Client: The target is a GNAT family acetyltransferase from Weissella soli, possibly just one domain, with this sequence: MELRSWQPANETIFIQLLSEESINTALQVTGNLHTLFTHYLATPSVAIRVDNTIVGGIFLDEDIDSQRLETTHVISYFLHPDWRHQGIMTVALLALLQTYHQTTITAEVDGNNAASIALLKRLAFTEVTQFTNIFGQTIRLFTKEIV
The binder is a nanobody, numbered sequentially along its chain, that starts as: QVQLVESGGGLVQAGDSLRLSCAASGRTSSRKYSGWFRQALGKEREFVAVIQGNGIRMYYTDSVKGRFTISRDNAKNTVYLQMNSLKPEDTAVYYCAREISTRGSGVKSTEAVAYWGQGTQVTVSS

Folding the sequences together gives this model.
């Protein structure tokens, strides 16, 4: 398993993955997939590759506190259904988190996504709050302080 | 600190189109939302359309679905509202809203907005 930066040549597989119903629904994608690819192509976000096949990804976004001028790194992650429950995302996230220092990493998880919540807890994320988003979904907010 | 430059608006006939734009200077979050609220005479400011900075999600109030399209140009840090098939009921002052937080309040709340534009009048006559 390898983490690789998204490349322009990866757009077709990116769109295929984000069009998969379980991934599309979990990320609540309502935007244009080419626009999403163009955005994440320009970030340190990564593809997850197993045996030369891209099977998922980890998105990195920024959330800036307008009052404190602090930046929080927000992760979203997805894996093709056929590759789930094999520990791949655990290893991928551990590898990504080791590249960070002196920062806070945040994840927003649908309250009904027990697998994702269990994963974040295994990675020592702490739940700090929950809220209802504009879809009416309960979102649980997890953070991890990286020293 | 974020500064906004709004453009667009005006007086048009029912069925016409207008395009609003809102450019932001300074650093903005890819997780927060940007978009427009509007305020008709004698009414409270209401949600119209928003797009997330990363482009994953966008939302429209029901009365504009299918007629309005929100989009984003990341290189220019600019959001656009394309308003087609305008109706007299769309007459309002349209306010650009930037850096809208969803934590604890949702994108529909005016209290979640960190930066407001000066407002742009849109008037649609019969």
């Amino acid at each position: 398993m390898e983490l690789r930066s998204w490349q322009p040549a990866n757009e077709t597989i990116f769109i295929q993955l984000l069009s998969e119903e379980s991934i599309n629904t979990a990320l609540q994608v309502t935007g244009n997939l080419h626009t999403l690819f163009t955005h994440y192509l320009a970030t340190p976000s990564v593809a997850i590759r197993v045996d030369n096949t891209i099977v998922g990804g980890i998105f990195l976004d920024e959330d800036i506190d307008s009052q404190r001028l602090e930046t929080t790194h927000v992760i979203s992650y997805f894996l093709h259904p056929d590759w789930r429950h094999q520990g791949i995302m655990t290893v991928a996230l551990l590898a990504l988190l080791q590249t960070y220092h002196q920062t806070t990493i945040t994840a927003e998880v649908d309250g009904n996504n027990a697998a994702s919540i269990a994963l974040l807890k295994r990675l020592a994320f702490t739940e700090v709050t929950q809220f209802t988003n504009i879809f009416g979904q309960t979102i649980r907010l997890f953070t991890k302080e990286i020293v | 600190q974020v500064q906004l430059v709004e453009s667009g608006g005006g007086l048009v006939q029912a069925g016409d189109s207008l395009r609003l734009s809102c450019a932001a200077s300074g650093r903005t979050s890819s997780r927060k939302y940007s978009g427009w609220f509007r305020q008709a005479l004698g009414k409270e400011r209401e949600f119209v359309a928003v797009i997330q900075g990363n482009g994953i999600r966008m939302y429209y109030t029901d009365s504009v679905k299918g007629r309005f399209t929100i989009s984003r140009d990341n290189a220019k840090n600019t959001v656009y509202l394309q308003m087609n098939s305008l109706k007299p009921e769309d007459t309002a002052v349209y306010y650009c809203a930037r850096e809208i937080s969803t934590r604890g309040s949702g994108v529909k709340s005016t209290e979640a907005v960190a930066y407001w534009g000066q407002g742009t009048q849109v008037t649609v006559s019969s």
How does it sit?

Consultant: Every structure and binding effect here is computed, not measured. CDR1 lies along the target strand carrying D61, E62 and D63. CDR2 meets the target's L27 to G31 stretch and the helix bearing L36, H39 and Y40. CDR3 reaches target E108, F131 and I134.

Client: What does T102S do? The binder's T102, in CDR3, only grazes target F131.

Consultant: The predicted effect is neutral. Serine grazes F131 too, so the missing methyl probably contributes little. The starting design remains the parent, the best design so far, on which each mutant is built.

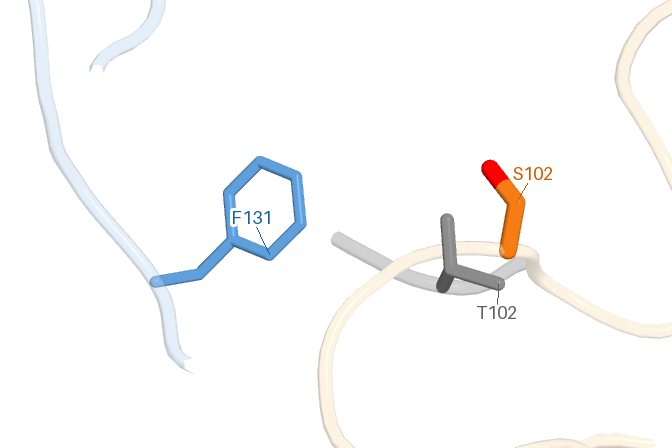
T102S beside target F131, with the old side chain gray, the new one orange and target residues blue. In every panel, a dashed line is a polar contact in that particular model; the description keeps to bonds found in a majority of the models.

Client: And N54G+G104Q? In CDR2, N54 rests against target H39 and hydrogen-bonds to Y40 and D61. In CDR3, G104 brushes target F131.

Consultant: This mutant is predicted to impair binding severely. Glycine keeps only a faint touch on target H39, while glutamine skims T132 to I134. Losing the asparagine's hydrogen bonds is the likely cause, though the pair doesn't isolate it.

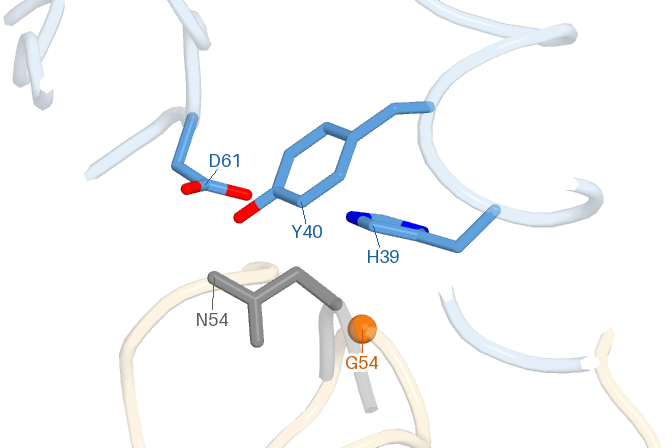
N54G with target H39, Y40 and D61.

Client: K32 in CDR1 forms a salt bridge with target D63 and a hydrogen bond to the I64 backbone. What about K32S?

Consultant: The predicted effect is negative. Serine holds no lasting contact, and binder S29 and R31 lose bonds to the target backbone, although S29 finds another. Lysine's reach and charge seem to steady the loop.

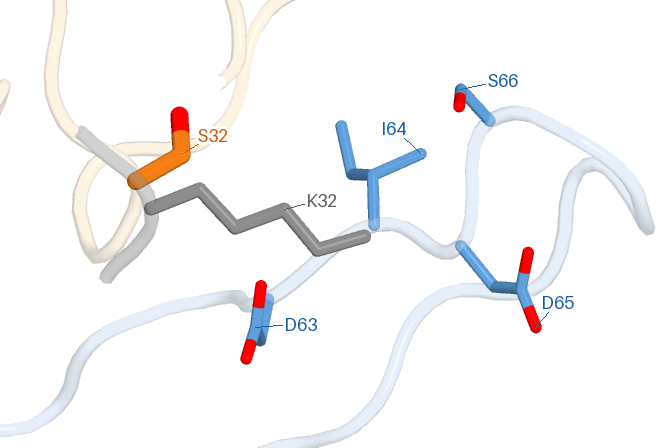
K32S with target D63, I64, D65 and S66.

Client: How about Y59F, where the CDR2 tyrosine leans on target F135?

Consultant: Predicted binding is essentially unchanged, so the parent stays. Phenylalanine lies against target I134 and F135, suggesting that the hydroxyl is dispensable on this nonpolar patch.

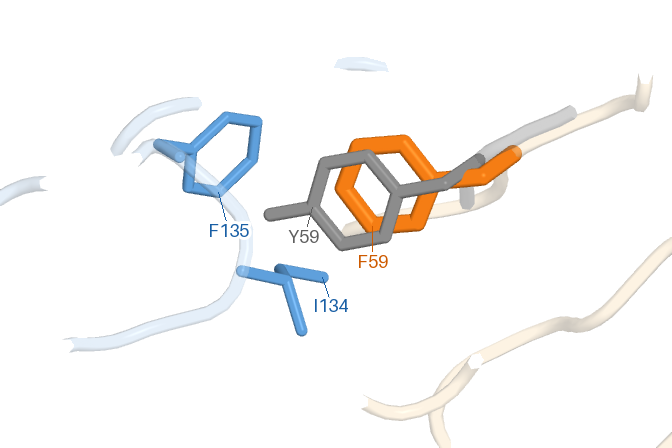
Y59F with target I134 and F135.

Client: R27K+S29V changes CDR1. R27 pairs with target E62, touches I64 and hydrogen-bonds to T71. S29 touches target D63 and bonds to the I64 backbone.

Consultant: Together they are predicted to impair binding. Lysine keeps only the salt bridge, and valine touches target D63 and I64 but has no hydroxyl to bond with. Either loss could be responsible.

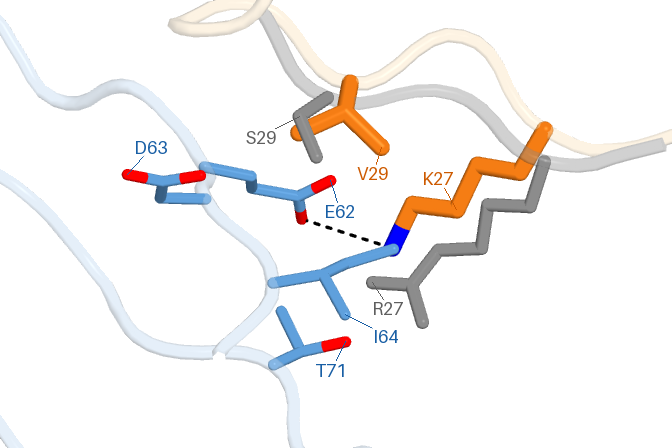
R27K+S29V with target E62, D63, I64 and T71.

Client: What if K32I replaces the lysine that holds target D63 and the I64 backbone?

Consultant: Here the predicted effect is negative. Isoleucine makes no persistent contact, and binder R27 loses its salt bridge to target E62. Since neither serine nor isoleucine substitutes, the long, positive side chain probably matters.

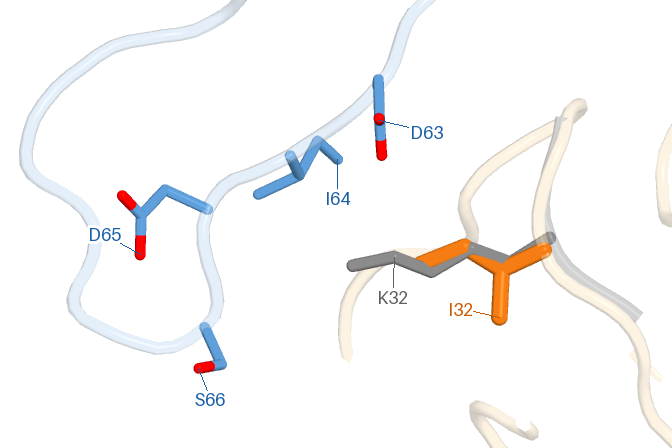
K32I with target D63, I64, D65 and S66.

Client: Consider I56R. This CDR2 isoleucine nestles among target V29, L36, Y40 and F59, with backbone hydrogen bonds to T30 and G31.

Consultant: It is predicted to improve binding and becomes the parent. Arginine keeps the backbone bonds and lies along target L27, V29 and L36, adding hydrogen bonds to Y40 and S76 and a salt bridge to D61. Its hydrocarbon stem apparently suits the greasy part of the pocket while its tip reaches polar partners.

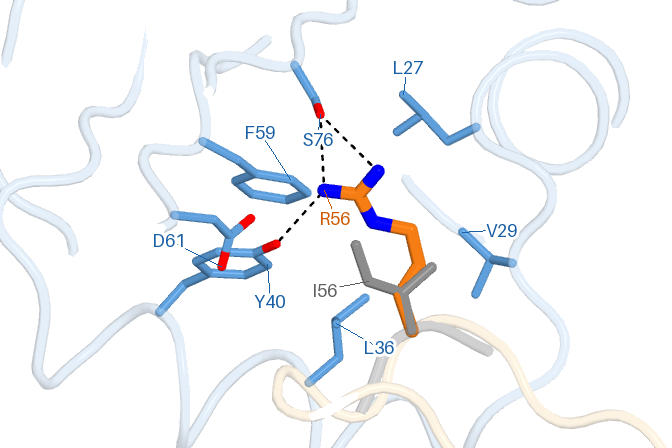
I56R with target L27, V29, L36, Y40, F59, D61 and S76.

Client: And N54L, at the asparagine that touches target H39 and bonds to Y40 and D61?

Consultant: The predicted effect is strongly negative. The mutant has no reliable modelled pose, so its contacts can't be described. Leucine is similar in size but cannot hydrogen-bond through its side chain, which suggests the amide is important.

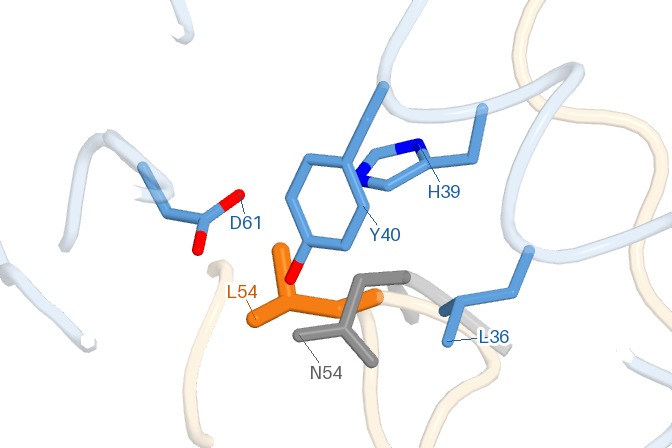
N54L with target L36, H39, Y40 and D61.

Client: Y115 in CDR3 makes only glancing contact with target S66. Does Y115L matter?

Consultant: The predicted effect is negligible, and the parent is retained. Leucine lets go of S66, a contact that is probably peripheral.

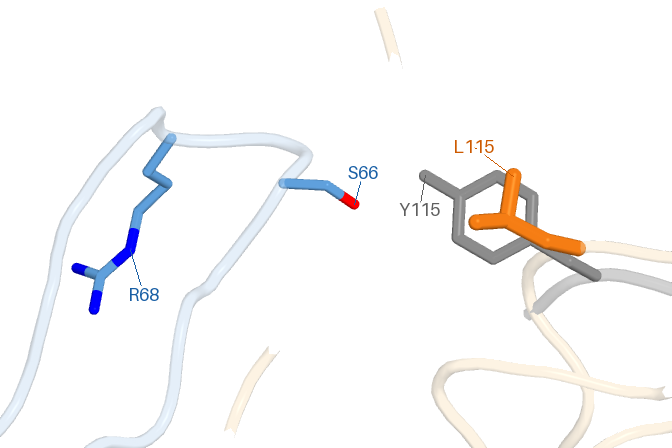
Y115L with target S66 and R68.

Client: What about R31T in CDR1? R31 lies against target D61, E62, D63 and V74, bonds to E62 backbone to backbone, and forms a salt bridge with E108.

Consultant: The predicted effect is positive, and the mutation is carried forward. Threonine gives up the salt bridge but stays against target D61 and V74, adding hydrogen bonds to D63 and the E62 backbone. A compact side chain may simply fit this strand better.

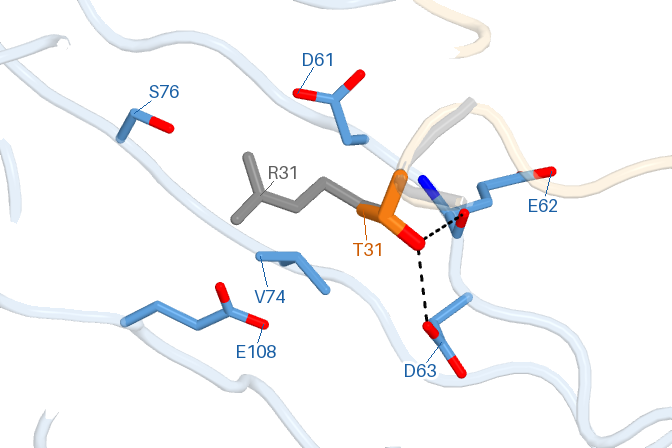
R31T with target D61, E62, D63, V74, S76 and E108.

Client: R56Y replaces the arginine that touches target V29 and L36 and bonds to Y40, S76 and D61. How does it fare?

Consultant: It is predicted to impair binding. Tyrosine keeps the backbone bonds and meets target L27, V29, L36, Y40 and F59, but the polar side-chain bonds disappear. A rigid ring seemingly cannot make up for them.

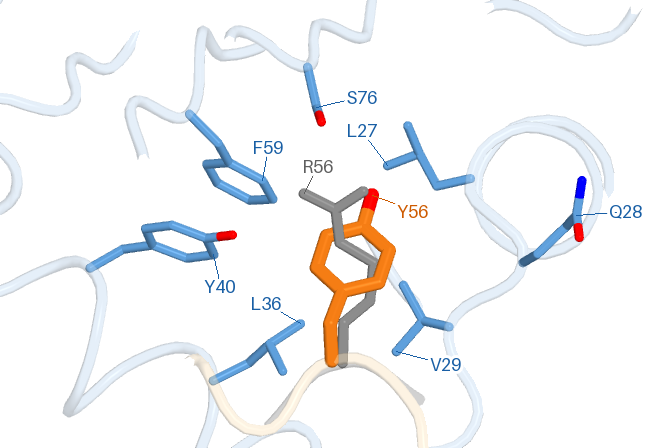
R56Y with target L27, Q28, V29, L36, Y40, F59 and S76.

Client: And T31V+N54L? T31 touches target D61 and V74 and bonds to E62 and D63, while N54 bonds to target Y40 and D61.

Consultant: The predicted effect is negative, and large. Both new residues touch the target without hydrogen-bonding, and binder R56 loses its salt bridge to target D61. N54L is the likelier culprit, given its result alone.

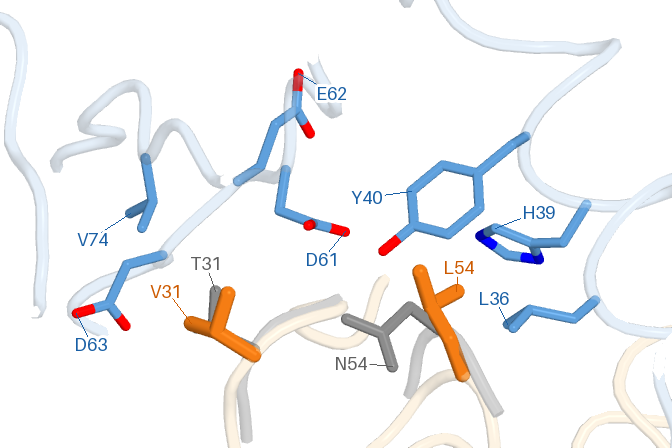
T31V+N54L with target L36, H39, Y40, D61, E62, D63 and V74.

Client: In the parent, Y33 of CDR1 rests on target I134. What does Y33D do?

Consultant: It is predicted to impair binding greatly. Aspartate has no stable contact, and binder R57 loses its bond to the target L27 backbone. A short acid probably suits this nonpolar spot poorly, though the ring may also support the binder's own loops.

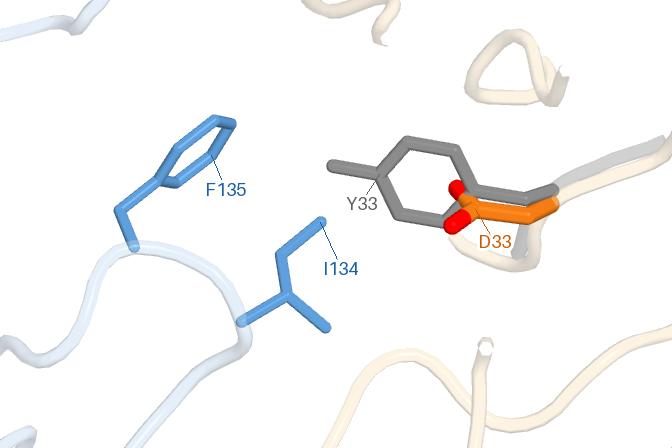
Y33D with target I134 and F135.

Client: What about T31V+R56M, replacing the threonine bonded to target E62 and D63 and the arginine bonded to target Y40, S76 and D61?

Consultant: The predicted effect is about neutral, so the parent stands. Valine lies against target D61, D63 and V74, and methionine against V29, L36, Y40 and F59. Both keep their backbone bonds. Flexible nonpolar packing may replace arginine's polar bonds, or a gain from valine may mask a loss.

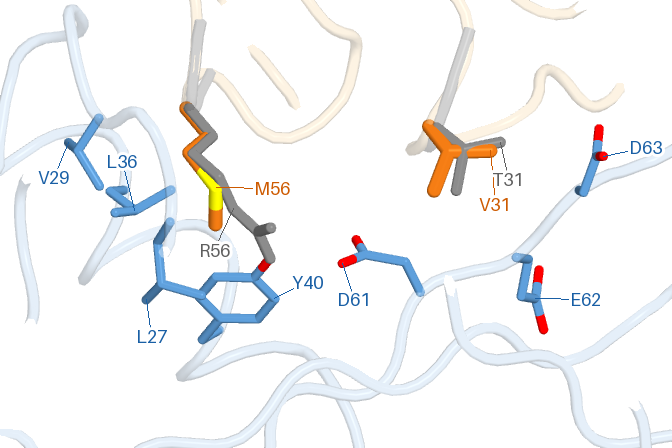
T31V+R56M with target L27, V29, L36, Y40, D61, E62 and D63.

Client: How does M58I+A114D compare? M58 in CDR2 bonds through its backbone to target T30 and touches G31. A114 in CDR3 skims target S66.

Consultant: Predicted binding hardly shifts, and neither mutation is kept. Isoleucine reproduces methionine's contacts. Aspartate hydrogen-bonds to target S66, but binder K32 loses its salt bridge to target D63, so the changes may cancel.

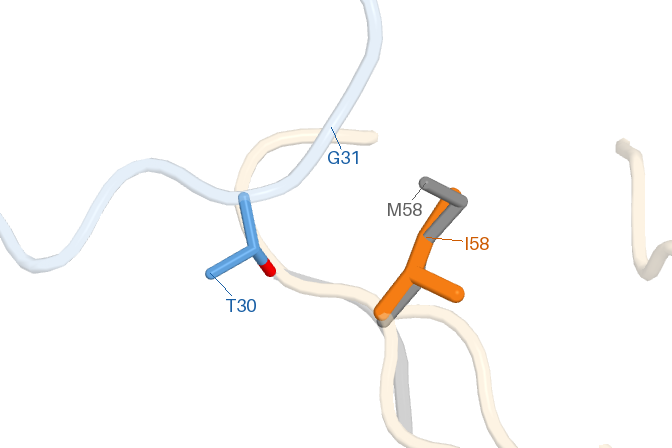
M58I with target T30 and G31.

Client: And S29F+R103F? S29 touches target D63 and bonds to the I64 backbone. R103 in CDR3 pairs with target E108 and lies on F131 and L141.

Consultant: The predicted effect is heavily negative. Binder F29 touches target D63 and D65 without the hydrogen bond, and binder F103 keeps the packing without the salt bridge. Binder R27 also loses target E62 and I64. A bulky ring may displace CDR1, but the two mutations can't be separated.

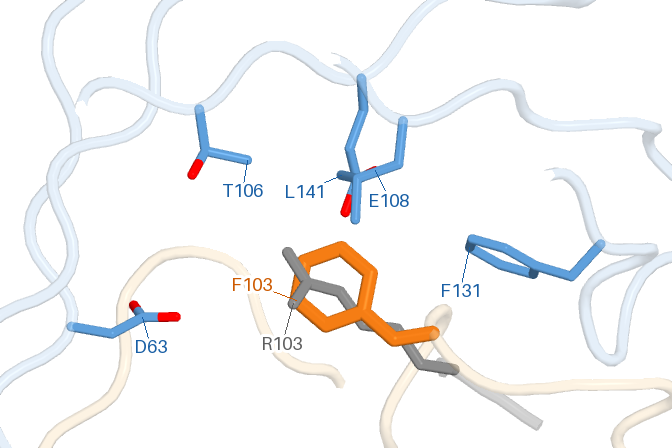
R103F with target D63, T106, E108, F131 and L141.

Client: What about T31I+M58T? T31 bonds to target E62 and D63, and M58 contacts target T30 and G31.

Consultant: This pair is predicted to improve binding and becomes the parent. Isoleucine sits against target D61, D63 and V74 with no hydrogen bonds, so those look optional at this position. Binder T58 keeps the backbone bond to target T30 and adds a side-chain bond to it. Either snugger packing or that new bond could explain the gain.

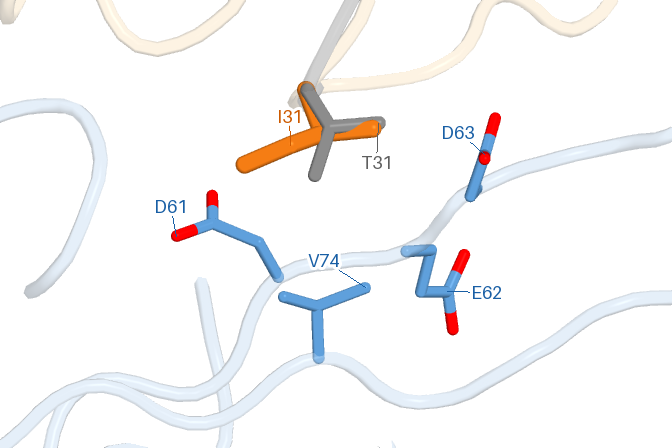
T31I with target D61, E62, D63 and V74.

Client: And G104Y, where the glycine lightly brushes target F131 through I134?

Consultant: The predicted effect is close to nil, leaving the parent in place. Tyrosine merely grazes target I134, so its ring seems to find little to hold.

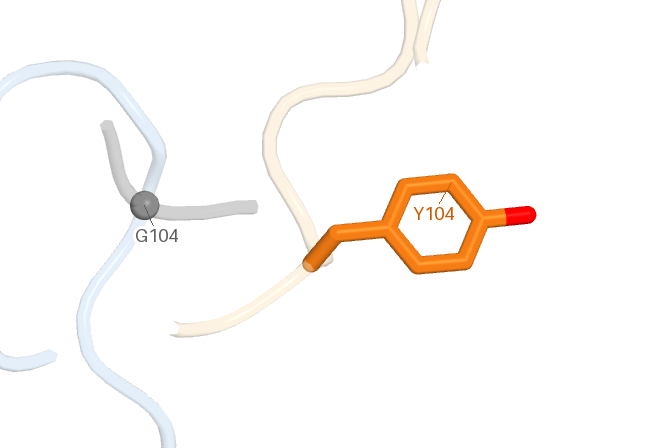
G104Y, with the old binder laid onto the new pose and no target residue near enough to be drawn.

Client: Which design comes out best overall?

Consultant: The one carrying R31I+I56R+M58T relative to the start. It is predicted to improve binding greatly, and its interface is modelled with confidence. Its sequence is: QVQLVESGGGLVQAGDSLRLSCAASGRTSSIKYSGWFRQALGKEREFVAVIQGNGRRTYYTDSVKGRFTISRDNAKNTVYLQMNSLKPEDTAVYYCAREISTRGSGVKSTEAVAYWGQGTQVTVSS

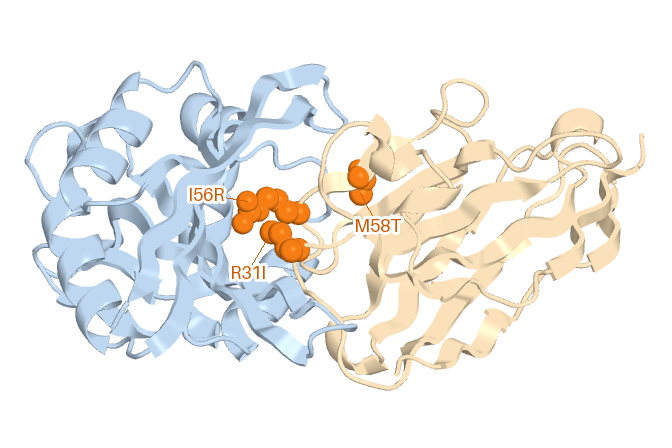
The whole final complex, with the target pale blue, the binder pale orange and side chains that differ from the start as orange spheres.

Client: So what does this target want from a binder?

Consultant: The predictions favor a binder that grips the acidic strand and the neighboring pocket together. Along target D61 to I64, they favor lysine at binder position 32 and a compact, branched residue at 31, with R27 and the small, polar S29 and S30 retained.

At target Y40 and D61, they favor asparagine at binder position 54. Binder position 56 suits a long, flexible side chain, with arginine best supported, and threonine at 58 can bond to target T30. Target I134 and F135 suit aromatic rings at binder positions 33 and 59.

Binder positions 102, 104, 114 and 115 offer little predicted gain with the residues tried. Avoid losing the amide at 54 or the lysine at 32, or placing an acid at 33 or tyrosine at 56. The predictions also disfavor R27K+S29V and S29F+R103F, though only as pairs.